Fitting an antibody to a Caulobacter transcriptional regulator

A mostly helical protein surface that mixes exposed aromatic rings with charged side chains poses an awkward problem. A binder has to cover the greasy parts without stripping water from polar groups it cannot pair with. That is the situation on our target, a transcriptional regulator from an unclassified Caulobacter.

The target sequence is: MPRRDDPGFDDDIVRFVVSDLRTVWALELLLLMKGAPDRVWTDVALTAELRANLGMVGEILKRLQTLGLAVCDGEGWAYRAANAELDALCARTEGAYRQKPFAMISLIGRGHDALRDLADAFRLKGKEP

The binder is an antibody Fv, which starts as: VH: EVQLVESGGGLVQPGGSLRLSCAASGFTISSSFIHWVRQAPGKGLEWVAYINPRTGFTSYADSVKGRFTISADTSKNTAYLQMNSLRAEDTAVYYCARGYVDMDSGYDAYIDYWGQGTLVTVSS VL: DIQMTQSPSSLSASVGDRVTITCRASQSIGNYLAWYQQKPGKAPKLLIYSATSLQSGVPSRFSGSRSGTDFTLTISSLQPEDFATYYCQQLHDMESNTFGQGTKVEIK

Computed backbone of the complex, before any changes:
């Protein structure tokens, strides 16, 4: 089993940030909303706050909703964890990011590229004559 | 053209307070992390704190936790270090520094630019 | 906590010498290590990031290497302008002690 030589993060945090969130933008959007739990956000306001782009923010919000981490009530978006275990995972992920921000940023970037490389290798094997 | 300029240093009595400013130009602070690093006279470098100005997330060295507060005002492109309950061992030159991060790729994250520093002297 | 042990604390060398400075981390920090040069009265300047990557504008006589938790800054041919103090910094755990204690390089 290929394992990262990264001593800093629990396996469930690694799966969460690499496989579910996938980008540093998604992690920061999630934590921005989690840090203001009483605020309801428009996608435009989130885009401005993160200095991101609207299309990316919209895609991330839908992913967070599918993951059970955000809700939309027609007027805006808010952090809402579907269960206590997921809320605790987000809290532990927040703590890990505060302590080791550069390691987490790099983990997410390398993890994303590793998934892309695997998909490319699978595509090439599937098209061999 | 990336510049960081610290100000607000000076002489203060033990138990006193000071607020340092770090004015940034040539980049938008919300695109990066901002750090404070200090250096006591004749001594080495000591990391103090960081802020992510986009989210407001902060972290502190144990030696200053509970006494210092880092903050940012993105509308002024400026970070601050509020220093309370100052002690003689807090005497140092205080640098602010940019923590570069490539948010799209995530591959590169490091401290690349430093200000010239501002001296804080804590003496009775 | 992560301890960074930098050695030597000082050295004297002649122009043209190969100089090696070492930092050891008390536990794994991956490639999250940077090297800085600081001249008297000046702010630190980044030389090497991510353990081995040369910062833009830094002369190629500077290089960084890693073996496990041992990190090395090398100056292949020391120049008069390289008189300075050099620091390593781990960037893996920001709440730990991040900097080595420094190495003062004096030109004979």
């Amino acid at each position: 089993m290929p394992r990262r030589d990264d001593p800093g993060f629990d396996d469930d945090i690694v799966r969460f940030v690499v496989s579910d969130l996938r980008t540093v933008w998604a992690l920061e959007l999630l934590l921005l909303m989690k840090g203001a739990p009483d605020r309801v956000w428009t996608d435009v306001a989130l885009t401005a706050e993160l200095r991101a782009n609207l299309g990316m923010v919209g895609e991330i919000l839908k992913r967070l909703q599918t993951l059970g981490l955000a809700v939309c009530d027609g007027e805006g978006w808010a952090y809402r964890a579907a269960n206590a275990e997921l809320d605790a995972l987000c809290a532990r992920t927040e703590g890990a990011y505060r302590q080791k921000p550069f390691a987490m940023i790099s983990l997410i970037g390398r993890g994303h590229d590793a998934l892309r490389d695997l998909a490319d290798a699978f595509r090439l094997k599937g098209k061999e004559p | 053209e990336v510049q960081l300029v610290e100000s607000g240093g000076g002489l203060v009595q033990p138990g006193g307070s000071l607020r340092l400013s770090c004015a940034a130009s040539g980049f938008t602070i919300s695109s990066s992390f901002i750090h404070w690093v200090r250096q006591a006279p004749g001594k080495g470098l000591e990391w103090v704190a960081y802020i992510n100005p986009r989210t407001g997330f902060t972290s502190y060295a144990d030696s200053v936790k509970g006494r210092f507060t880092i903050s940012a005002d993105t509308s002024k492109n400026t970070a601050y270090l509020q220093m309370n309950s100052l002690r003689a061992e807090d005497t140092a030159v205080y640098y602010c520094a940019r923590g570069y991060v490539d948010m799209d790729s995530g591959y590169d994250a490091y401290i690349d630019y430093w200000g010239q520093g501002t001296l804080v002297t804590v003496s009775s | 906590d992560i301890q960074m042990t930098q050695s030597p604390s000082s050295l004297s060398a002649s122009v043209g010498d190969r100089v090696t400075i070492t930092c050891r981390a008390s536990q794994s920090i991956g490639n999250y290590l940077a090297w800085y040069q600081q001249k008297p009265g000046k702010a630190p300047k980044l030389l090497i990031y991510s353990a081995t990557s040369l910062q833009s504008g830094v002369p190629s006589r500077f290089s960084g290497s890693r073996s496990g938790t041992d990190f090395t800054l090398t100056i292949s041919s020391l120049q008069p302008e390289d008189f300075a103090t050099y620091y390593c910094q781990q960037l893996h755990d920001m709440e730990s002690n991040t900097f080595g204690q420094g190495t003062k390089v004096e030109i004979k």

All structures and outcomes here come from computation, and none from experiment. Binder residues are marked HC (heavy chain) or LC (light chain), and unmarked residues belong to the target. Numbering runs sequentially along each chain. Each mutant is compared with the parent sequence, meaning the best design so far.

What does LC Y32->F do to binding? This CDR-L1 tyrosine rests against A103 and S106 and hydrogen bonds to S106 and R110. The predicted effect is favourable, and the swap enters the parent sequence. Phenylalanine gives up the hydrogen bonds but stays against A103 and S106 and also reaches F102, while HC Y107 loses contact with R110. Covering the target's ring is probably worth more here than keeping the hydroxyl.

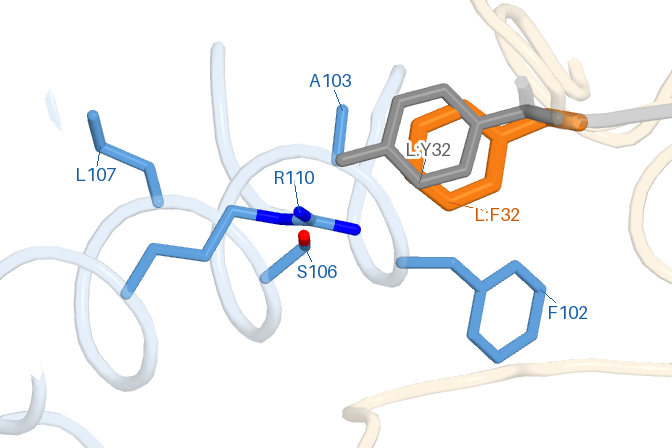
LC Y32->F near F102, A103, S106 and R110, with the old side chain in gray, the new one in orange and the target's residues in blue. Here and below, any dashes link polar atoms that lie close in one sampled model; a bond that most other predictions lack is treated as absent in the text.

How should HC F57->L rank against the parent sequence? The CDR-H2 phenylalanine touches L31, E94, Y97 and R98. In predicted binding the mutant ranks far above it, and the swap is kept. Leucine lets go of L31 and holds the others, and a backbone hydrogen bond forms between HC G106 and S106. A smaller side chain may let the antibody settle better, though the contacts alone hardly explain so large a gain.

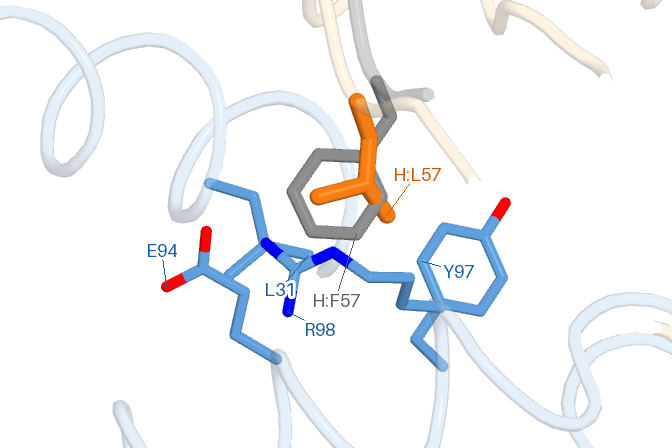
HC F57->L beside L31, E94, Y97 and R98.

Would LC G30->L make the binder worse or better? This CDR-L1 glycine only grazes D5. Neither, the prediction says, so glycine stays. Leucine lies against D5 and P7, but covering more of this target loop appears to be worth little.

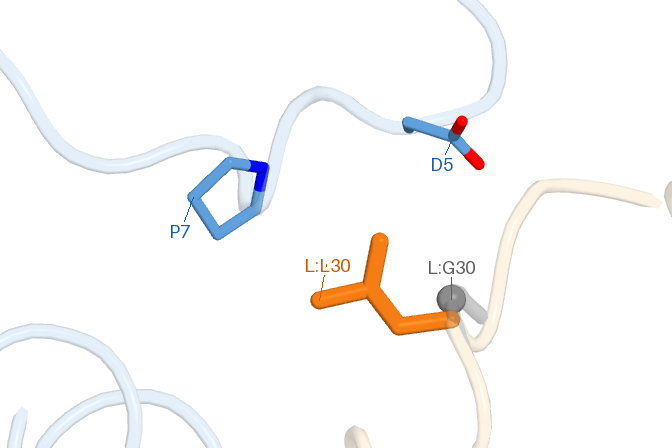
LC G30->L beside D5 and P7.

What is the effect of LC M94->F? The CDR-L3 methionine sits against P101 and F102, and its backbone hydrogen bonds to that of Q99. Modelled binding is essentially unaltered, and the swap is dropped. Phenylalanine keeps the same partners. Elsewhere, LC D93 gains contact with K100, while HC F33 loses I105, HC H35 loses F102 and LC F32 loses S106. Any benefit of the bulkier ring may be offset by shifts around it.

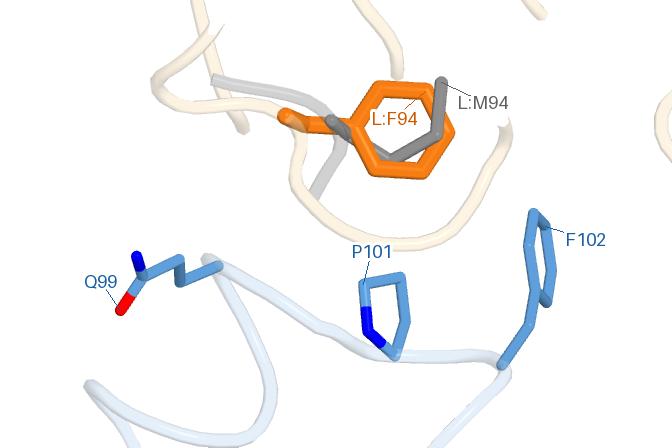
LC M94->F with Q99, P101 and F102.

Where does HC T28->Y rank? The threonine, in CDR-H1, leans on R51. The mutant is computed to be level with the parent sequence, which stands. Tyrosine leans on the same arginine and finds no new partner, so its extra size seems to go unused.

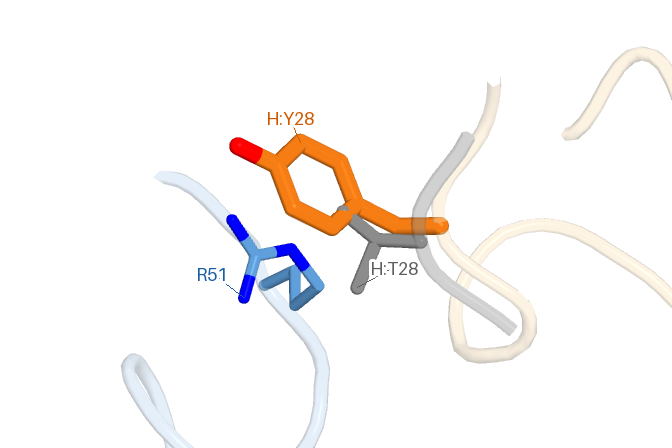
HC T28->Y next to R51.

Would HC H35->L hurt binding or help it? This CDR-H1 histidine lies against F102. The expected answer is neither, and histidine stays. Leucine makes no consistent contact with the target, HC S59 picks up R98, and the backbone bond from HC G106 to S106 disappears. The histidine's contact may be dispensable, or these changes may cancel.

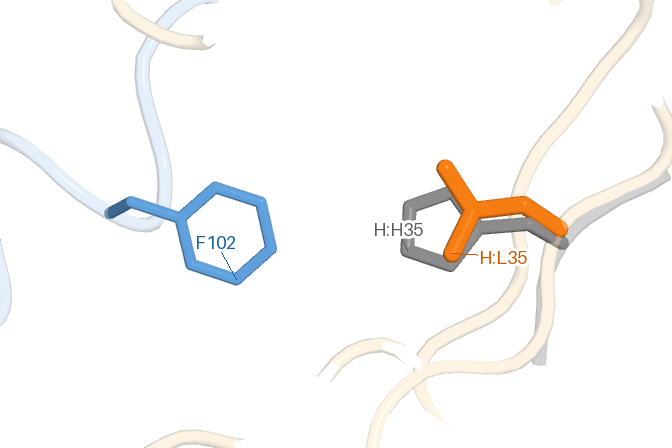
HC H35->L next to F102.

How does LC L91->G affect binding? This CDR-L3 leucine also presses against F102. The effect is strongly unfavourable: predicted binding suffers badly, and leucine is retained. Glycine scarcely reaches the ring, and a new contact between LC D93 and K100 does not make up for it. Removing the side chain probably leaves a hole in the hydrophobic wall around F102.

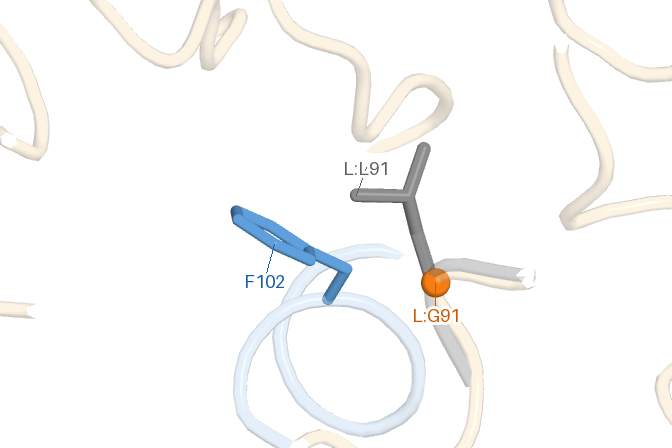
LC L91->G beside F102.

How does HC S30->G compare with the parent sequence? The CDR-H1 serine rests on R51. The two are about level in modelled binding, so serine remains. Glycine only brushes R51, while the HC G106 backbone gains a hydrogen bond to S106 and LC D93 meets K100. Together with the result at HC 28, this suggests that little depends on how R51 is covered.

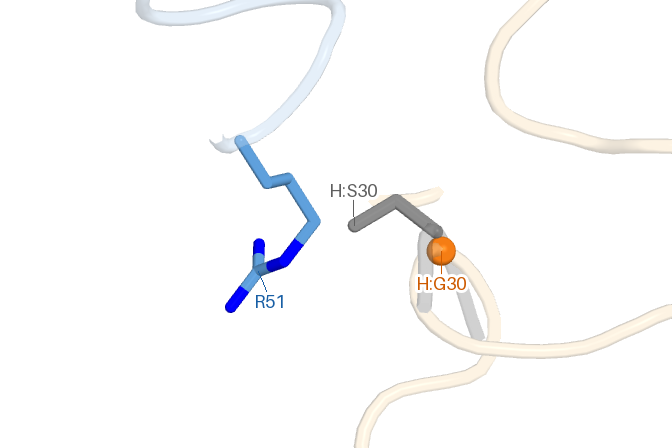
HC S30->G beside R51.

Is the binder worse or better with HC G99->N? This CDR-H3 glycine has no lasting contact with the target. It is predicted to be better, and the swap joins the parent sequence. Asparagine reaches F102, although the backbone bond between HC G106 and S106 is lost. The likely gain comes from filling space beside the ring, which even a polar side chain can do.

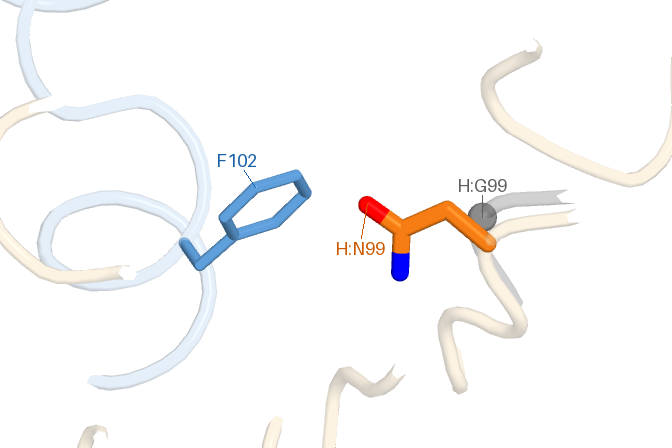
HC G99->N with F102.

What does HC Y107->W do? In the current parent sequence, this CDR-H3 tyrosine lies against R110. The computed effect is neutral, and tyrosine stays. Tryptophan lies against R110 too, and HC S30 picks up contact with R51. Either aromatic face can accommodate an arginine, so the larger one apparently adds little.

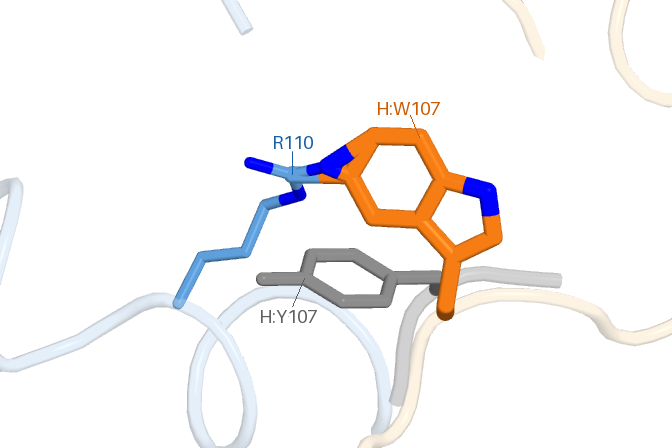
HC Y107->W next to R110.

Where should LC E95->Y be placed against the parent sequence? The CDR-L3 glutamate touches Q99. Predicted binding puts the mutant level with it, and the swap is left out. Tyrosine also touches Q99, while HC S30 gains R51 and LC M94 loses F102. The negative charge does not seem essential at this position.

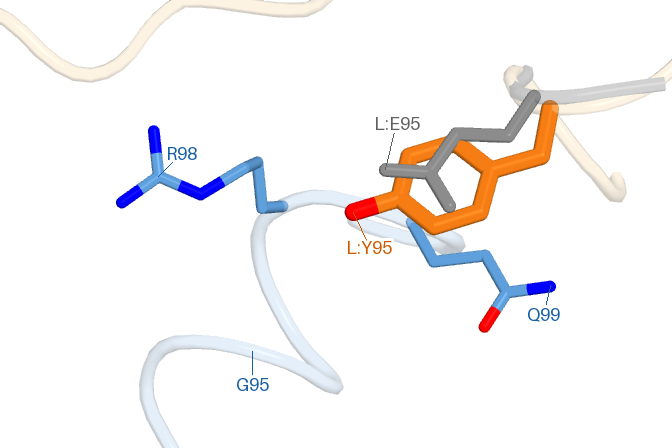
LC E95->Y near the target's G95, R98 and Q99.

Would LC G30->P weaken binding or strengthen it? The glycine is still only just within reach of D5. Neither is expected, and it stays again. Proline makes fuller contact with D5 and should restrict the backbone, yet as with leucine, closer contact with this loop seems to bring no net reward.

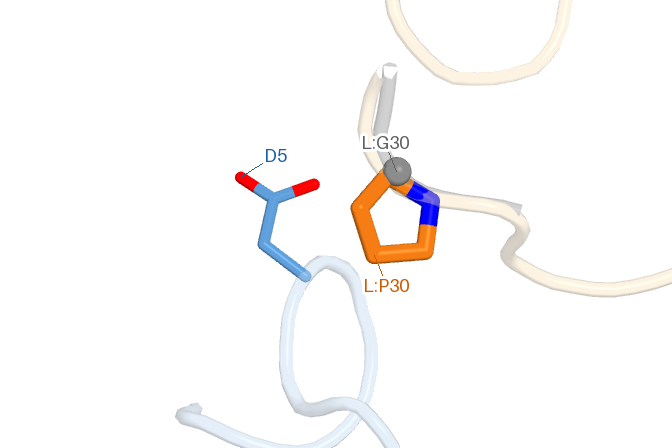
LC G30->P next to D5.

What effect does LC H92->F have? This CDR-L3 histidine sits against P7 and K100. Modelled binding is about the same, so histidine is retained. Phenylalanine keeps both partners and adds A103. Either ring appears to fill the space adequately.

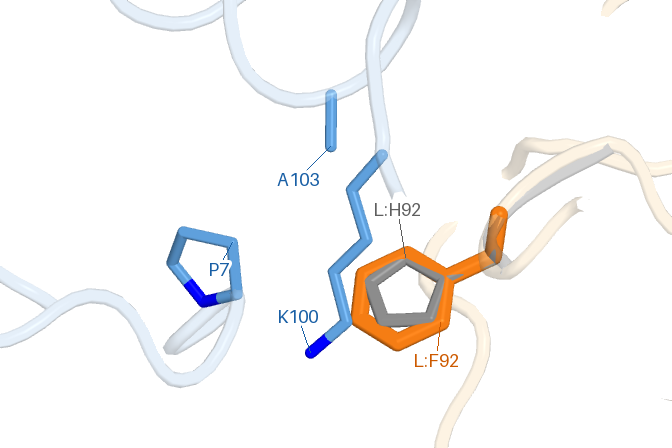
LC H92->F with P7, K100 and A103.

How should HC D104->E be ranked? The CDR-H3 aspartate hydrogen bonds to W25. The mutant is predicted to be level with the parent sequence and is not adopted. Glutamate preserves that bond, while HC S30 gains R51, HC M103 loses E28 and LC F32 loses S106. The tryptophan seems to accept a carboxylate at either length.

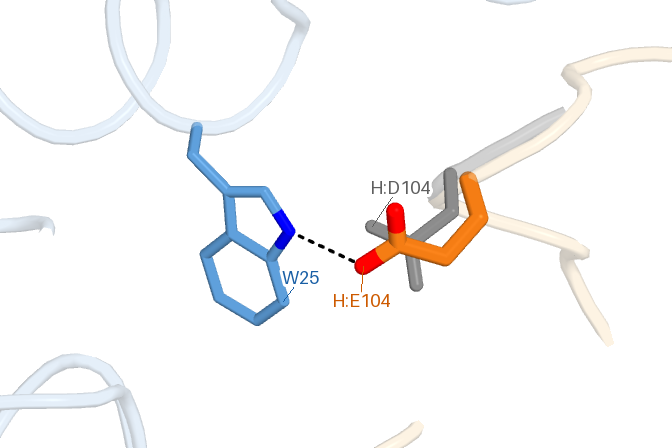
HC D104->E beside W25.

The best design overall is LC Y32->F + HC F57->L + HC G99->N. Its predicted binding is far better than that of the starting antibody, and its interface is modelled with confidence.

Its sequence is: VH: EVQLVESGGGLVQPGGSLRLSCAASGFTISSSFIHWVRQAPGKGLEWVAYINPRTGLTSYADSVKGRFTISADTSKNTAYLQMNSLRAEDTAVYYCARNYVDMDSGYDAYIDYWGQGTLVTVSS VL: DIQMTQSPSSLSASVGDRVTITCRASQSIGNFLAWYQQKPGKAPKLLIYSATSLQSGVPSRFSGSRSGTDFTLTISSLQPEDFATYYCQQLHDMESNTFGQGTKVEIK

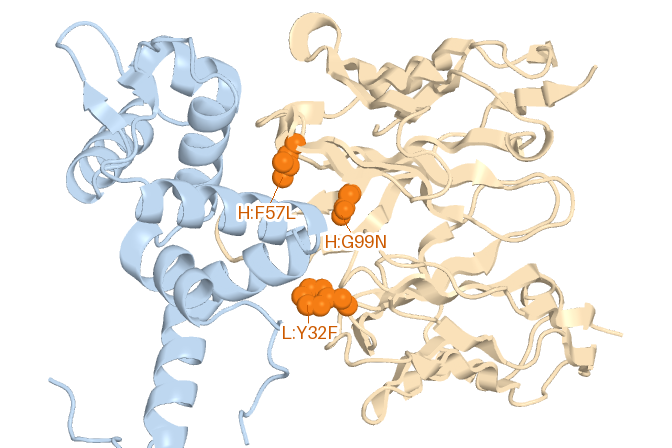
The whole final complex, with the target in pale blue, the binder in pale orange and the side chains changed by LC Y32->F + HC F57->L + HC G99->N as orange spheres.

What the predictions favour most consistently is a snug enclosure for the target's F102. They favour a substantial hydrophobic side chain such as leucine at LC 91, phenylalanine over tyrosine at LC 32, and asparagine over glycine at HC 99. HC F33, HC V101, HC A109 and LC M94 add nonpolar surface around the same ring, while HC H35 touches it but appears replaceable. At the separate patch formed by E94, Y97 and R98, leucine at HC 57 is strongly preferred to the bulkier phenylalanine.

The best model also keeps a set of polar pairings. HC N52 and HC R54 engage E28, HC Y50 and the HC T58 backbone bond to R98, LC D93 and the LC M94 backbone bond to Q99, and LC R66 forms a salt bridge with D5. No mutant removes these bonds, so their individual worth is untested. Opposite W25, either acidic residue serves at HC 104.

The predictions argue against opening a gap at LC 91, and they offer little return for extra bulk near D5, P7, R51, Q99 or R110. They favour side chains sized to the available space, especially around F102, even at the cost of a hydrogen bond.